# Designing a minibinder for an Ignisphaera DUF371 protein

The target is a DUF371 domain-containing protein from Ignisphaera.

Target sequence: MVIISKEYLEARGHPMIRALHTTTFEITKDSDIGPRGDCIIGVKLDRGVGELDEKFKNILRKDFSIVLIALYTEDNIGDIVIATGSSKLLLSDNRRIVVRKSSFIGPETLAIRANKAARDINREFIKRIQDTSIKIYIELYAIDLEDSINPRLNMLLKLM

Starting binder sequence: QKERFEEIKKELVEIFKEILKEFAKKSGFGKKDFEKWVDKHIPDFEDFLDDYLDKKFDKAFKR

All structures and binding outcomes here are computed predictions, not laboratory measurements.

## The hydrophobic faces of the two helices

Step 1 changes phenylalanine 5 to asparagine and leucine 12 to lysine in the binder's first helix, and is expected to reduce affinity sharply. Phe5 originally rests on the target's Leu156, and Leu12 on its Leu145. Polar replacements probably suit these oily partners poorly, although the variant has no reliable placement to inspect. The starting sequence remains the working design.

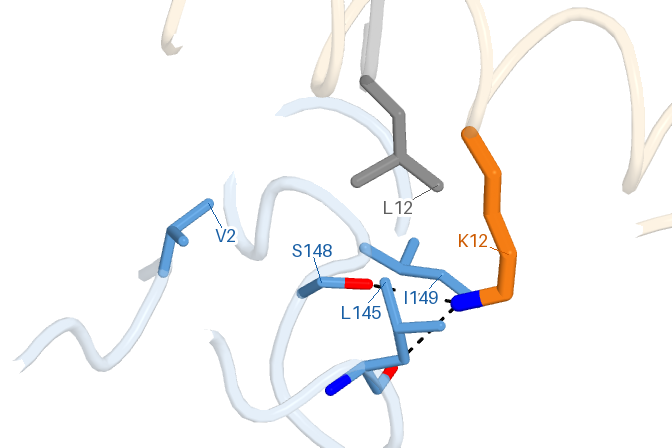
Leucine 12 to lysine near the target's Leu145 and Ile149, with the old side chain gray, the new one orange and target residues blue. The close-ups each come from a single predicted structure, whose polar contacts are dashed; the discussion ignores those that don't recur across predictions.

Step 2 combines leucine 20 to valine in the first helix with leucine 49 to aspartate and lysine 55 to phenylalanine in the second. Predicted affinity drops steeply, and the changes are discarded. Beforehand, Leu20 meets the target's Ile80, Leu49 grazes its Ile66, and Lys55 lies against its Arg113. Shortening one leucine and putting a charge in place of another may weaken hydrophobic packing, but no dependable model of the complex emerges.

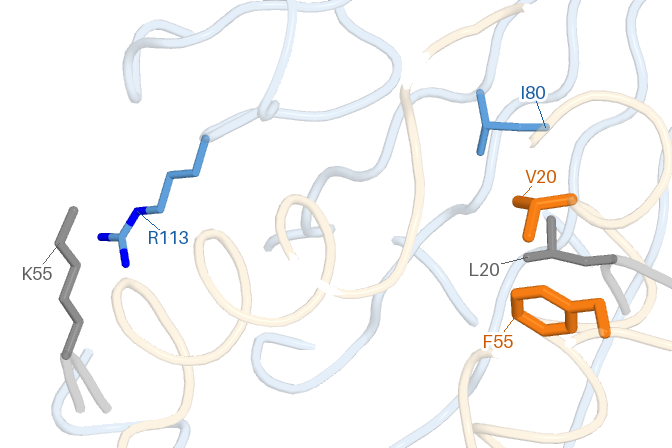
Leucine 20 to valine and lysine 55 to phenylalanine, with the target's Ile80 and Arg113.

Step 3 changes isoleucine 8 to leucine, histidine 41 to glutamine, aspartate 44 to glutamine and phenylalanine 61 to tyrosine. The set is expected to enhance affinity and becomes the working design. As the binder shifts, position 8 moves from the target's Arg152 to its Ser148 and Ile149. In the second helix, position 41 releases the target's Ile80, position 44 stays peripheral, and position 61 trades the target's Leu156, Leu157 and Met160 for Pro151. No single contact explains the gain.

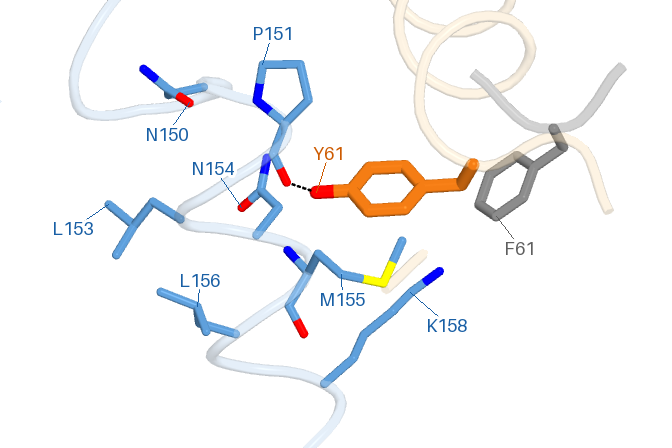
Phenylalanine 61 to tyrosine near the target's Pro151 and Leu156.

## The sheet and its margins

Step 4, phenylalanine 23 to valine, is expected to enhance affinity and is kept. Late in the first helix, the phenylalanine ring lies on the target's Ala70 and Tyr72, whereas valine meets Tyr72 and Ile77. The binder's Phe29 and Trp37 also gain contact with Ile77, suggesting that the smaller side chain lets its neighbors settle against the sheet.

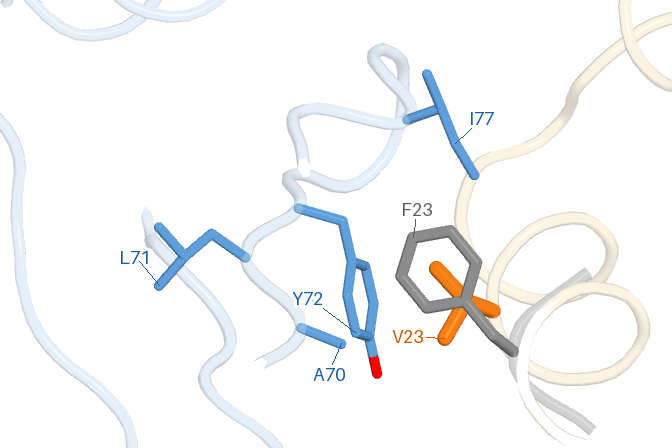
Phenylalanine 23 to valine beside the target's Ala70, Tyr72 and Ile77.

Step 5 changes serine 27 to alanine and alanine 60 to valine, with little effect on predicted affinity. Ending the first helix, Ala27 keeps the target's Tyr72, loses Ile77 and forms a backbone hydrogen bond with Asn76. Position 60 moves from the target's Pro151 to Leu153, Leu156 and Leu157. These plausible contacts bring no net benefit, and neither change is retained.

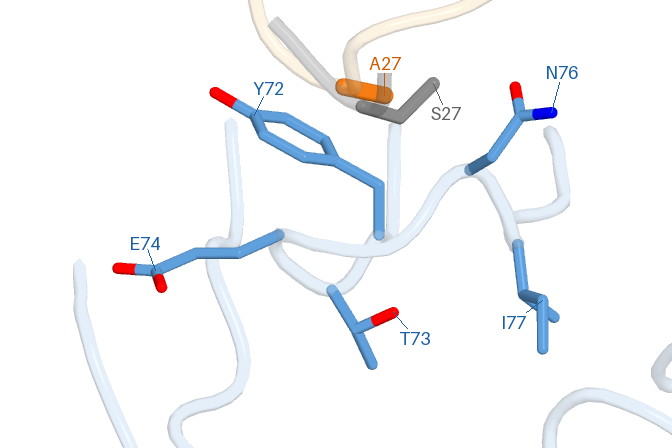
Serine 27 to alanine beside the target's Tyr72, Asn76 and Ile77.

Step 6 makes the changes leucine 12 to lysine, lysine 26 to alanine, phenylalanine 45 to tyrosine and lysine 56 to phenylalanine. They are expected to reduce affinity greatly and are dropped. The binder sits differently, and position 12 leaves the target's Val2 and Leu145 for Ser148 and Ile149. Position 26 loses its salt bridge to the target's Glu139, position 45 its packing on Leu68 and Ile82, and position 56 its hydrogen bond to the Asp63 backbone. Any of these losses could contribute.

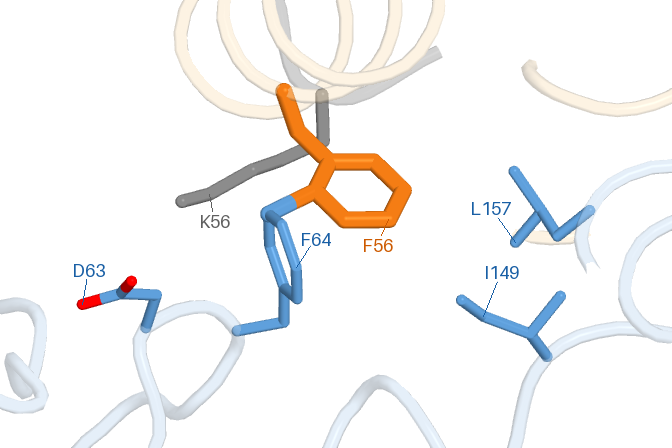
Lysine 56 to phenylalanine near the target's Asp63, Phe64 and Leu157.

In step 7, glutamate 11 to glutamine, serine 27 to alanine and phenylalanine 48 to tyrosine leave predicted affinity about level. Gln11 touches the target's Val2, and Ala27 again bonds with its Asn76. Midway along the second helix, Tyr48 adds hydrogen bonds to the target's backbone at Thr84 and Arg113 but gives up Ile66. Gains and losses may cancel, and the working design stands.

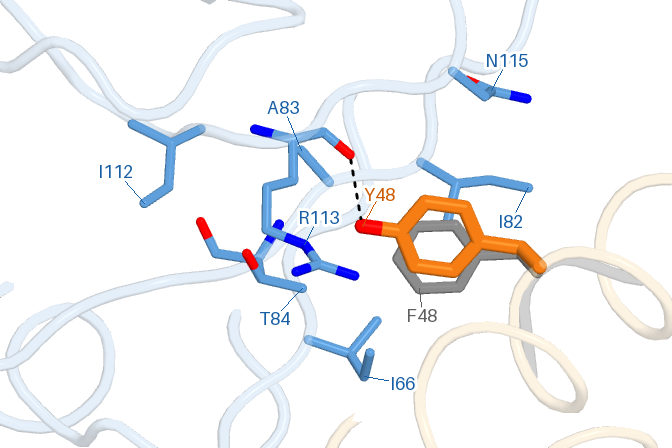
Phenylalanine 48 to tyrosine among the target's Ile66, Thr84 and Arg113.

Step 8 changes glutamate 11 to leucine, alanine 24 to leucine, lysine 26 to arginine and glutamine 41 to methionine. Affinity is expected to stay much the same, so none is adopted. In a shifted placement, Leu11 reaches the target's Arg152 and Leu153, Met41 meets its Ile80, and Leu24 finds no lasting partner. Arg26 preserves the salt bridge to the target's Glu139. The new packing may be offset by losses elsewhere, including the binder's Leu12 leaving the target's Leu145.

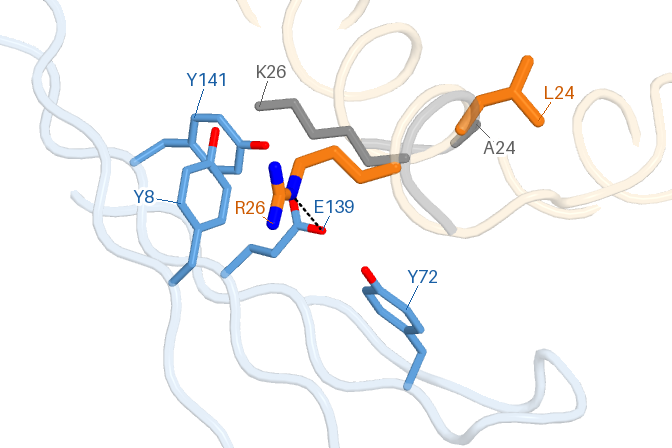
Lysine 26 to arginine and alanine 24 to leucine, with the target's Tyr8 and Glu139 and the old binder superimposed on the new placement.

Step 9 brings together isoleucine 19 to tryptophan, serine 27 to alanine and phenylalanine 29 to methionine. This combination is expected to enhance affinity and is carried forward. In the first helix, Ile19 touches the target's Tyr141, while the broader Trp19 also spans Leu68, Ile69, Ala70 and Ile80 and hydrogen bonds to Glu139. Ala27 bonds with the target's Asn76, and Met29, in the binder's loop, keeps contact with the target's Ile77. Tryptophan's large ring and polar NH make it a plausible contributor, though its effect is not isolated.

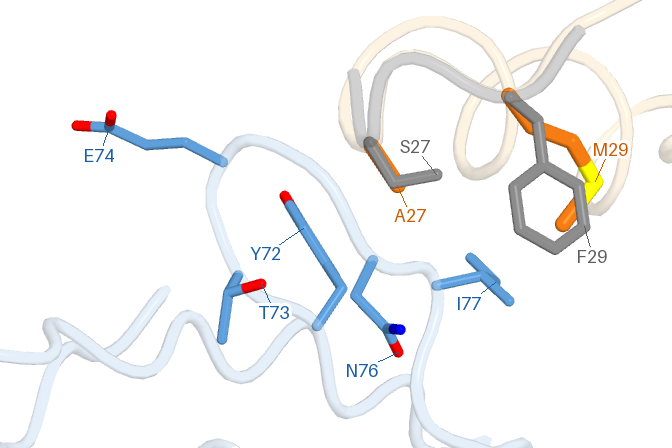
Serine 27 to alanine and phenylalanine 29 to methionine, by the target's Tyr72, Asn76 and Ile77.

Step 10 changes tryptophan 19 to valine, alanine 24 to methionine and leucine 49 to phenylalanine. A large loss of affinity is predicted, and the set is rejected. The binder shifts, Val19 only skims the target's Ile4 and Ile143, and Met24 has no steady partner. Phe49 packs on the target's Ile66, but this apparently cannot replace the tryptophan's coverage of the sheet.

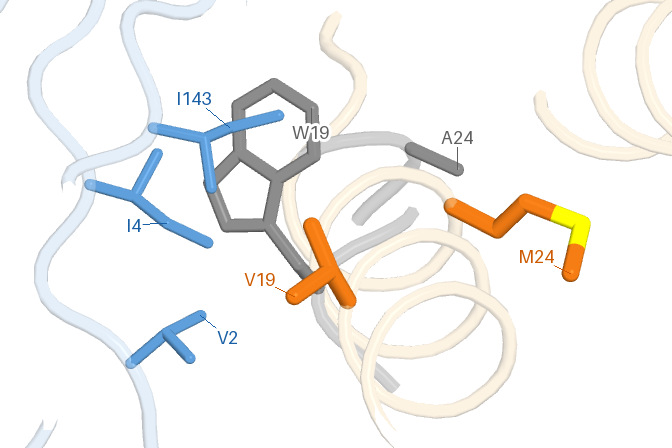
Tryptophan 19 to valine and alanine 24 to methionine, with the target's Ile4 and Ile143 and the old binder superimposed on the new placement.

## The second helix and its neighbors

Step 11, tyrosine 52 to leucine, is expected to reduce affinity severely, so tyrosine stays. Tyr52 packs on the target's Ile66 and Thr84 while hydrogen bonding to its backbone at Asp63 and Ser65. Leucine has neither the ring nor the hydroxyl, and the variant cannot be placed reliably. Both features may help anchor this helix.

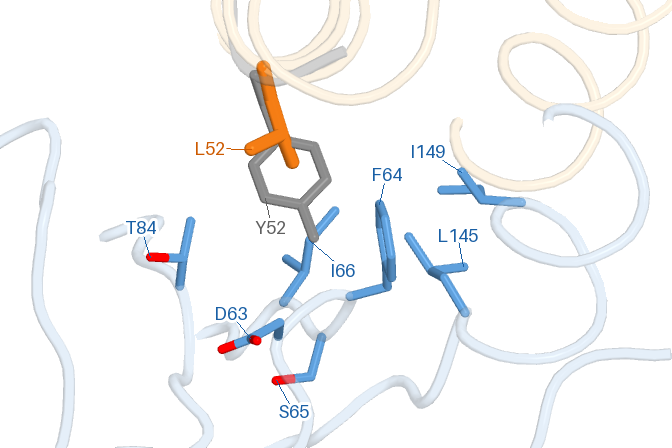
Tyrosine 52 to leucine near the target's Asp63, Ser65 and Ile66, with the variant superimposed on the earlier design's placement.

Step 12 changes lysine 26 to asparagine, tryptophan 37 to phenylalanine and phenylalanine 48 to tyrosine. Predicted affinity holds steady, as does the working design. Asn26 replaces the salt bridge to the target's Glu139 with a hydrogen bond, and Phe37 keeps the target's Ile80 but loses Ile77. Tyr48 again exchanges the target's Ile66 for backbone hydrogen bonds. These positions seem to tolerate some variation.

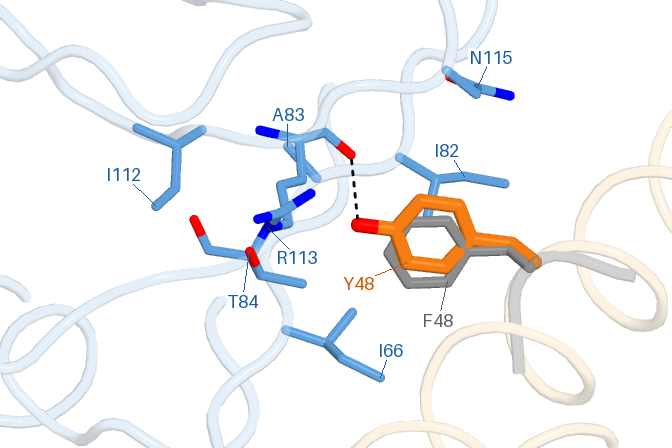
Phenylalanine 48 to tyrosine beside the target's Ile82, Thr84 and Arg113.

Step 13 combines glutamate 11 to tyrosine, leucine 12 to phenylalanine, glycine 28 to lysine and phenylalanine 45 to tyrosine. It is expected to reduce affinity markedly and is set aside. Tyr11 gains contacts around the target's Ser148, Phe12 adds its Ile149, and Lys28 in the loop finds no partner. Tyr45 keeps the target's Leu68 and Ile82 and adds Ile66. The added contacts do not explain the loss, though Tyr45 may bring an unpaired hydroxyl into oily surroundings, and the binder's Trp19 loses its hydrogen bond.

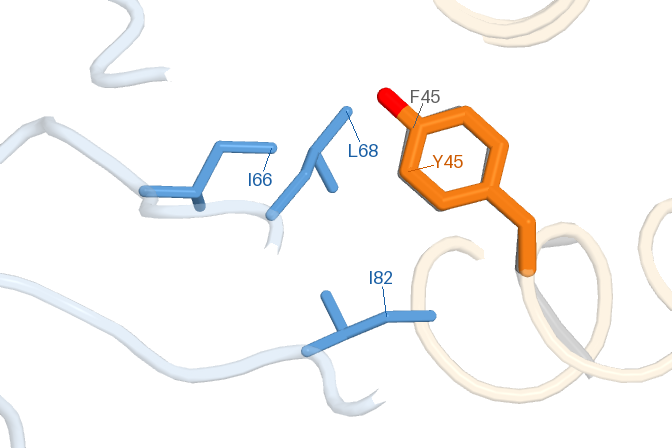
Phenylalanine 45 to tyrosine against the target's Ile66, Leu68 and Ile82.

With step 14, leucine 53 to methionine, predicted affinity is essentially unchanged, and leucine is retained. Leu53 only brushes the target's Ile149, and Met53 makes no lasting contact, so this conservative exchange probably has little to disturb.

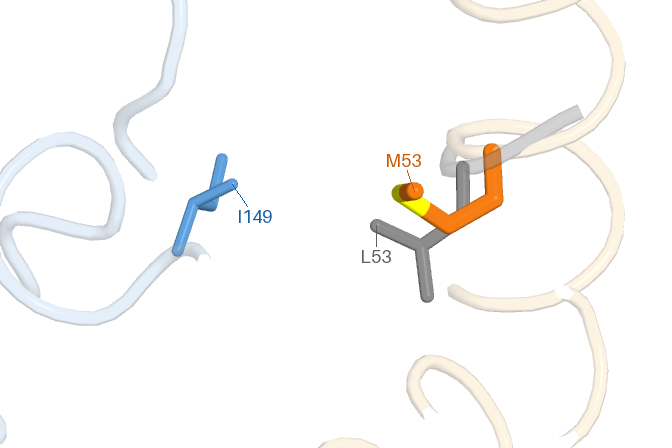
Leucine 53 to methionine near the target's Ile149.

Step 15 changes lysine 55 to aspartate and tyrosine 61 to lysine. The pair is expected to enhance affinity and enters the working design. Asp55 makes no steady contact, but removes a positive charge from beside the target's Arg113. Where Tyr61 only grazes the target's Leu157, Lys61 packs on Leu157 and Met160, presumably through its hydrocarbon stem. Less repulsion, better packing or both could be responsible.

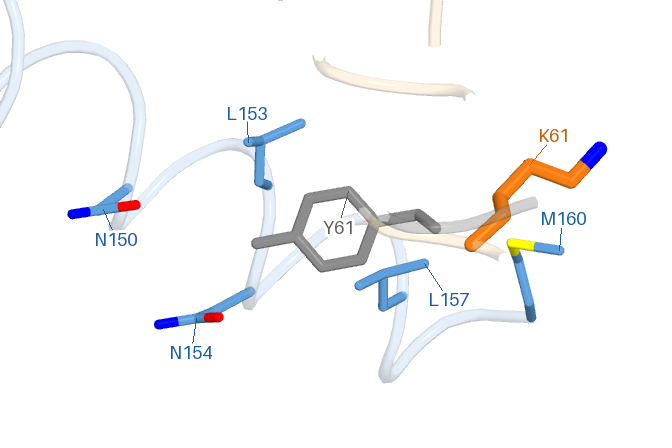
Tyrosine 61 to lysine beside the target's Leu157 and Met160.

Step 16, leucine 20 to phenylalanine with phenylalanine 45 to arginine, is expected to reduce affinity substantially and is not kept. The binder takes a different placement, with position 20 leaving the target's Ile80 for Ile4, Leu68, Tyr141 and Ile143. Arg45 loses the target's Leu68 and bonds to its Arg113 backbone. Extra bulk and a charge probably fit poorly against this hydrophobic sheet.

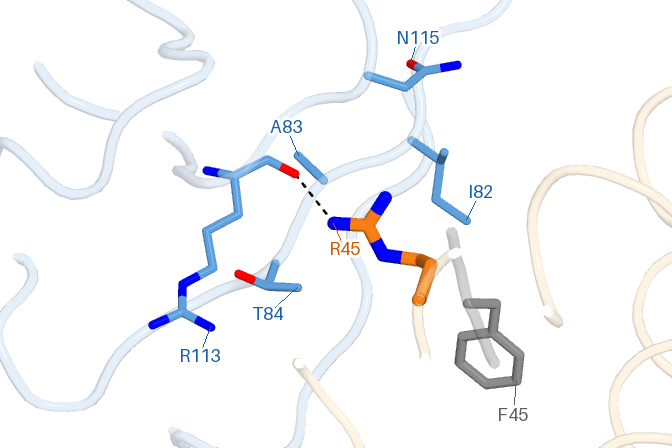
Leucine 20 to phenylalanine's companion change, phenylalanine 45 to arginine, near the target's Ile82 and Arg113, with the old binder superimposed on the new placement.

## What the target asks of a binder

The best design carries the changes from steps 3, 4, 9 and 15. Its interface is modelled with confidence, and it is expected to bind far more strongly than the starting design.

Final binder sequence: QKERFEELKKELVEIFKEWLKEVAKKAGMGKKDFEKWVDKQIPQFEDFLDDYLDDKFDKAKKR

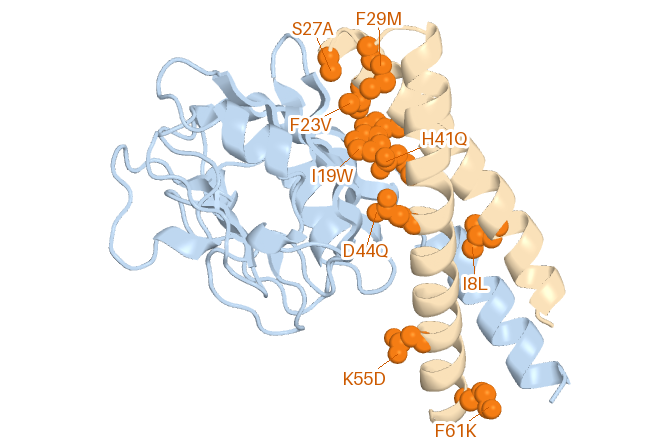
The whole final complex, with the target pale blue, the binder pale orange and side chains that differ from the start as orange spheres.

The predictions favor a hydrophobic face across the target's sheet, around Ile66, Leu68, Ile80 and Ile82. The binder supplies it through Phe16, Trp19, Leu20, Phe45 and Phe48, while its Phe5, Phe57 and Lys61 cover the target's helix from Leu153 onward. The clearest preferences, from single changes, are for compact valine over phenylalanine at binder position 23 and for tyrosine, with its ring and hydroxyl, over leucine at 52.

Combined changes give more tentative support to a broad, hydrogen-bonding ring at binder position 19, a polar partner at 26 for the target's Glu139, and no positive charge at 55 near its Arg113. The predictions discourage replacing the binder's Leu12, Leu20 or Phe45, especially with charged or polar groups: every variant altering them fares much worse, although always alongside other changes. Extra contacts at the margins, such as those from binder positions 11 and 60, bring no predicted advantage in the combinations tried.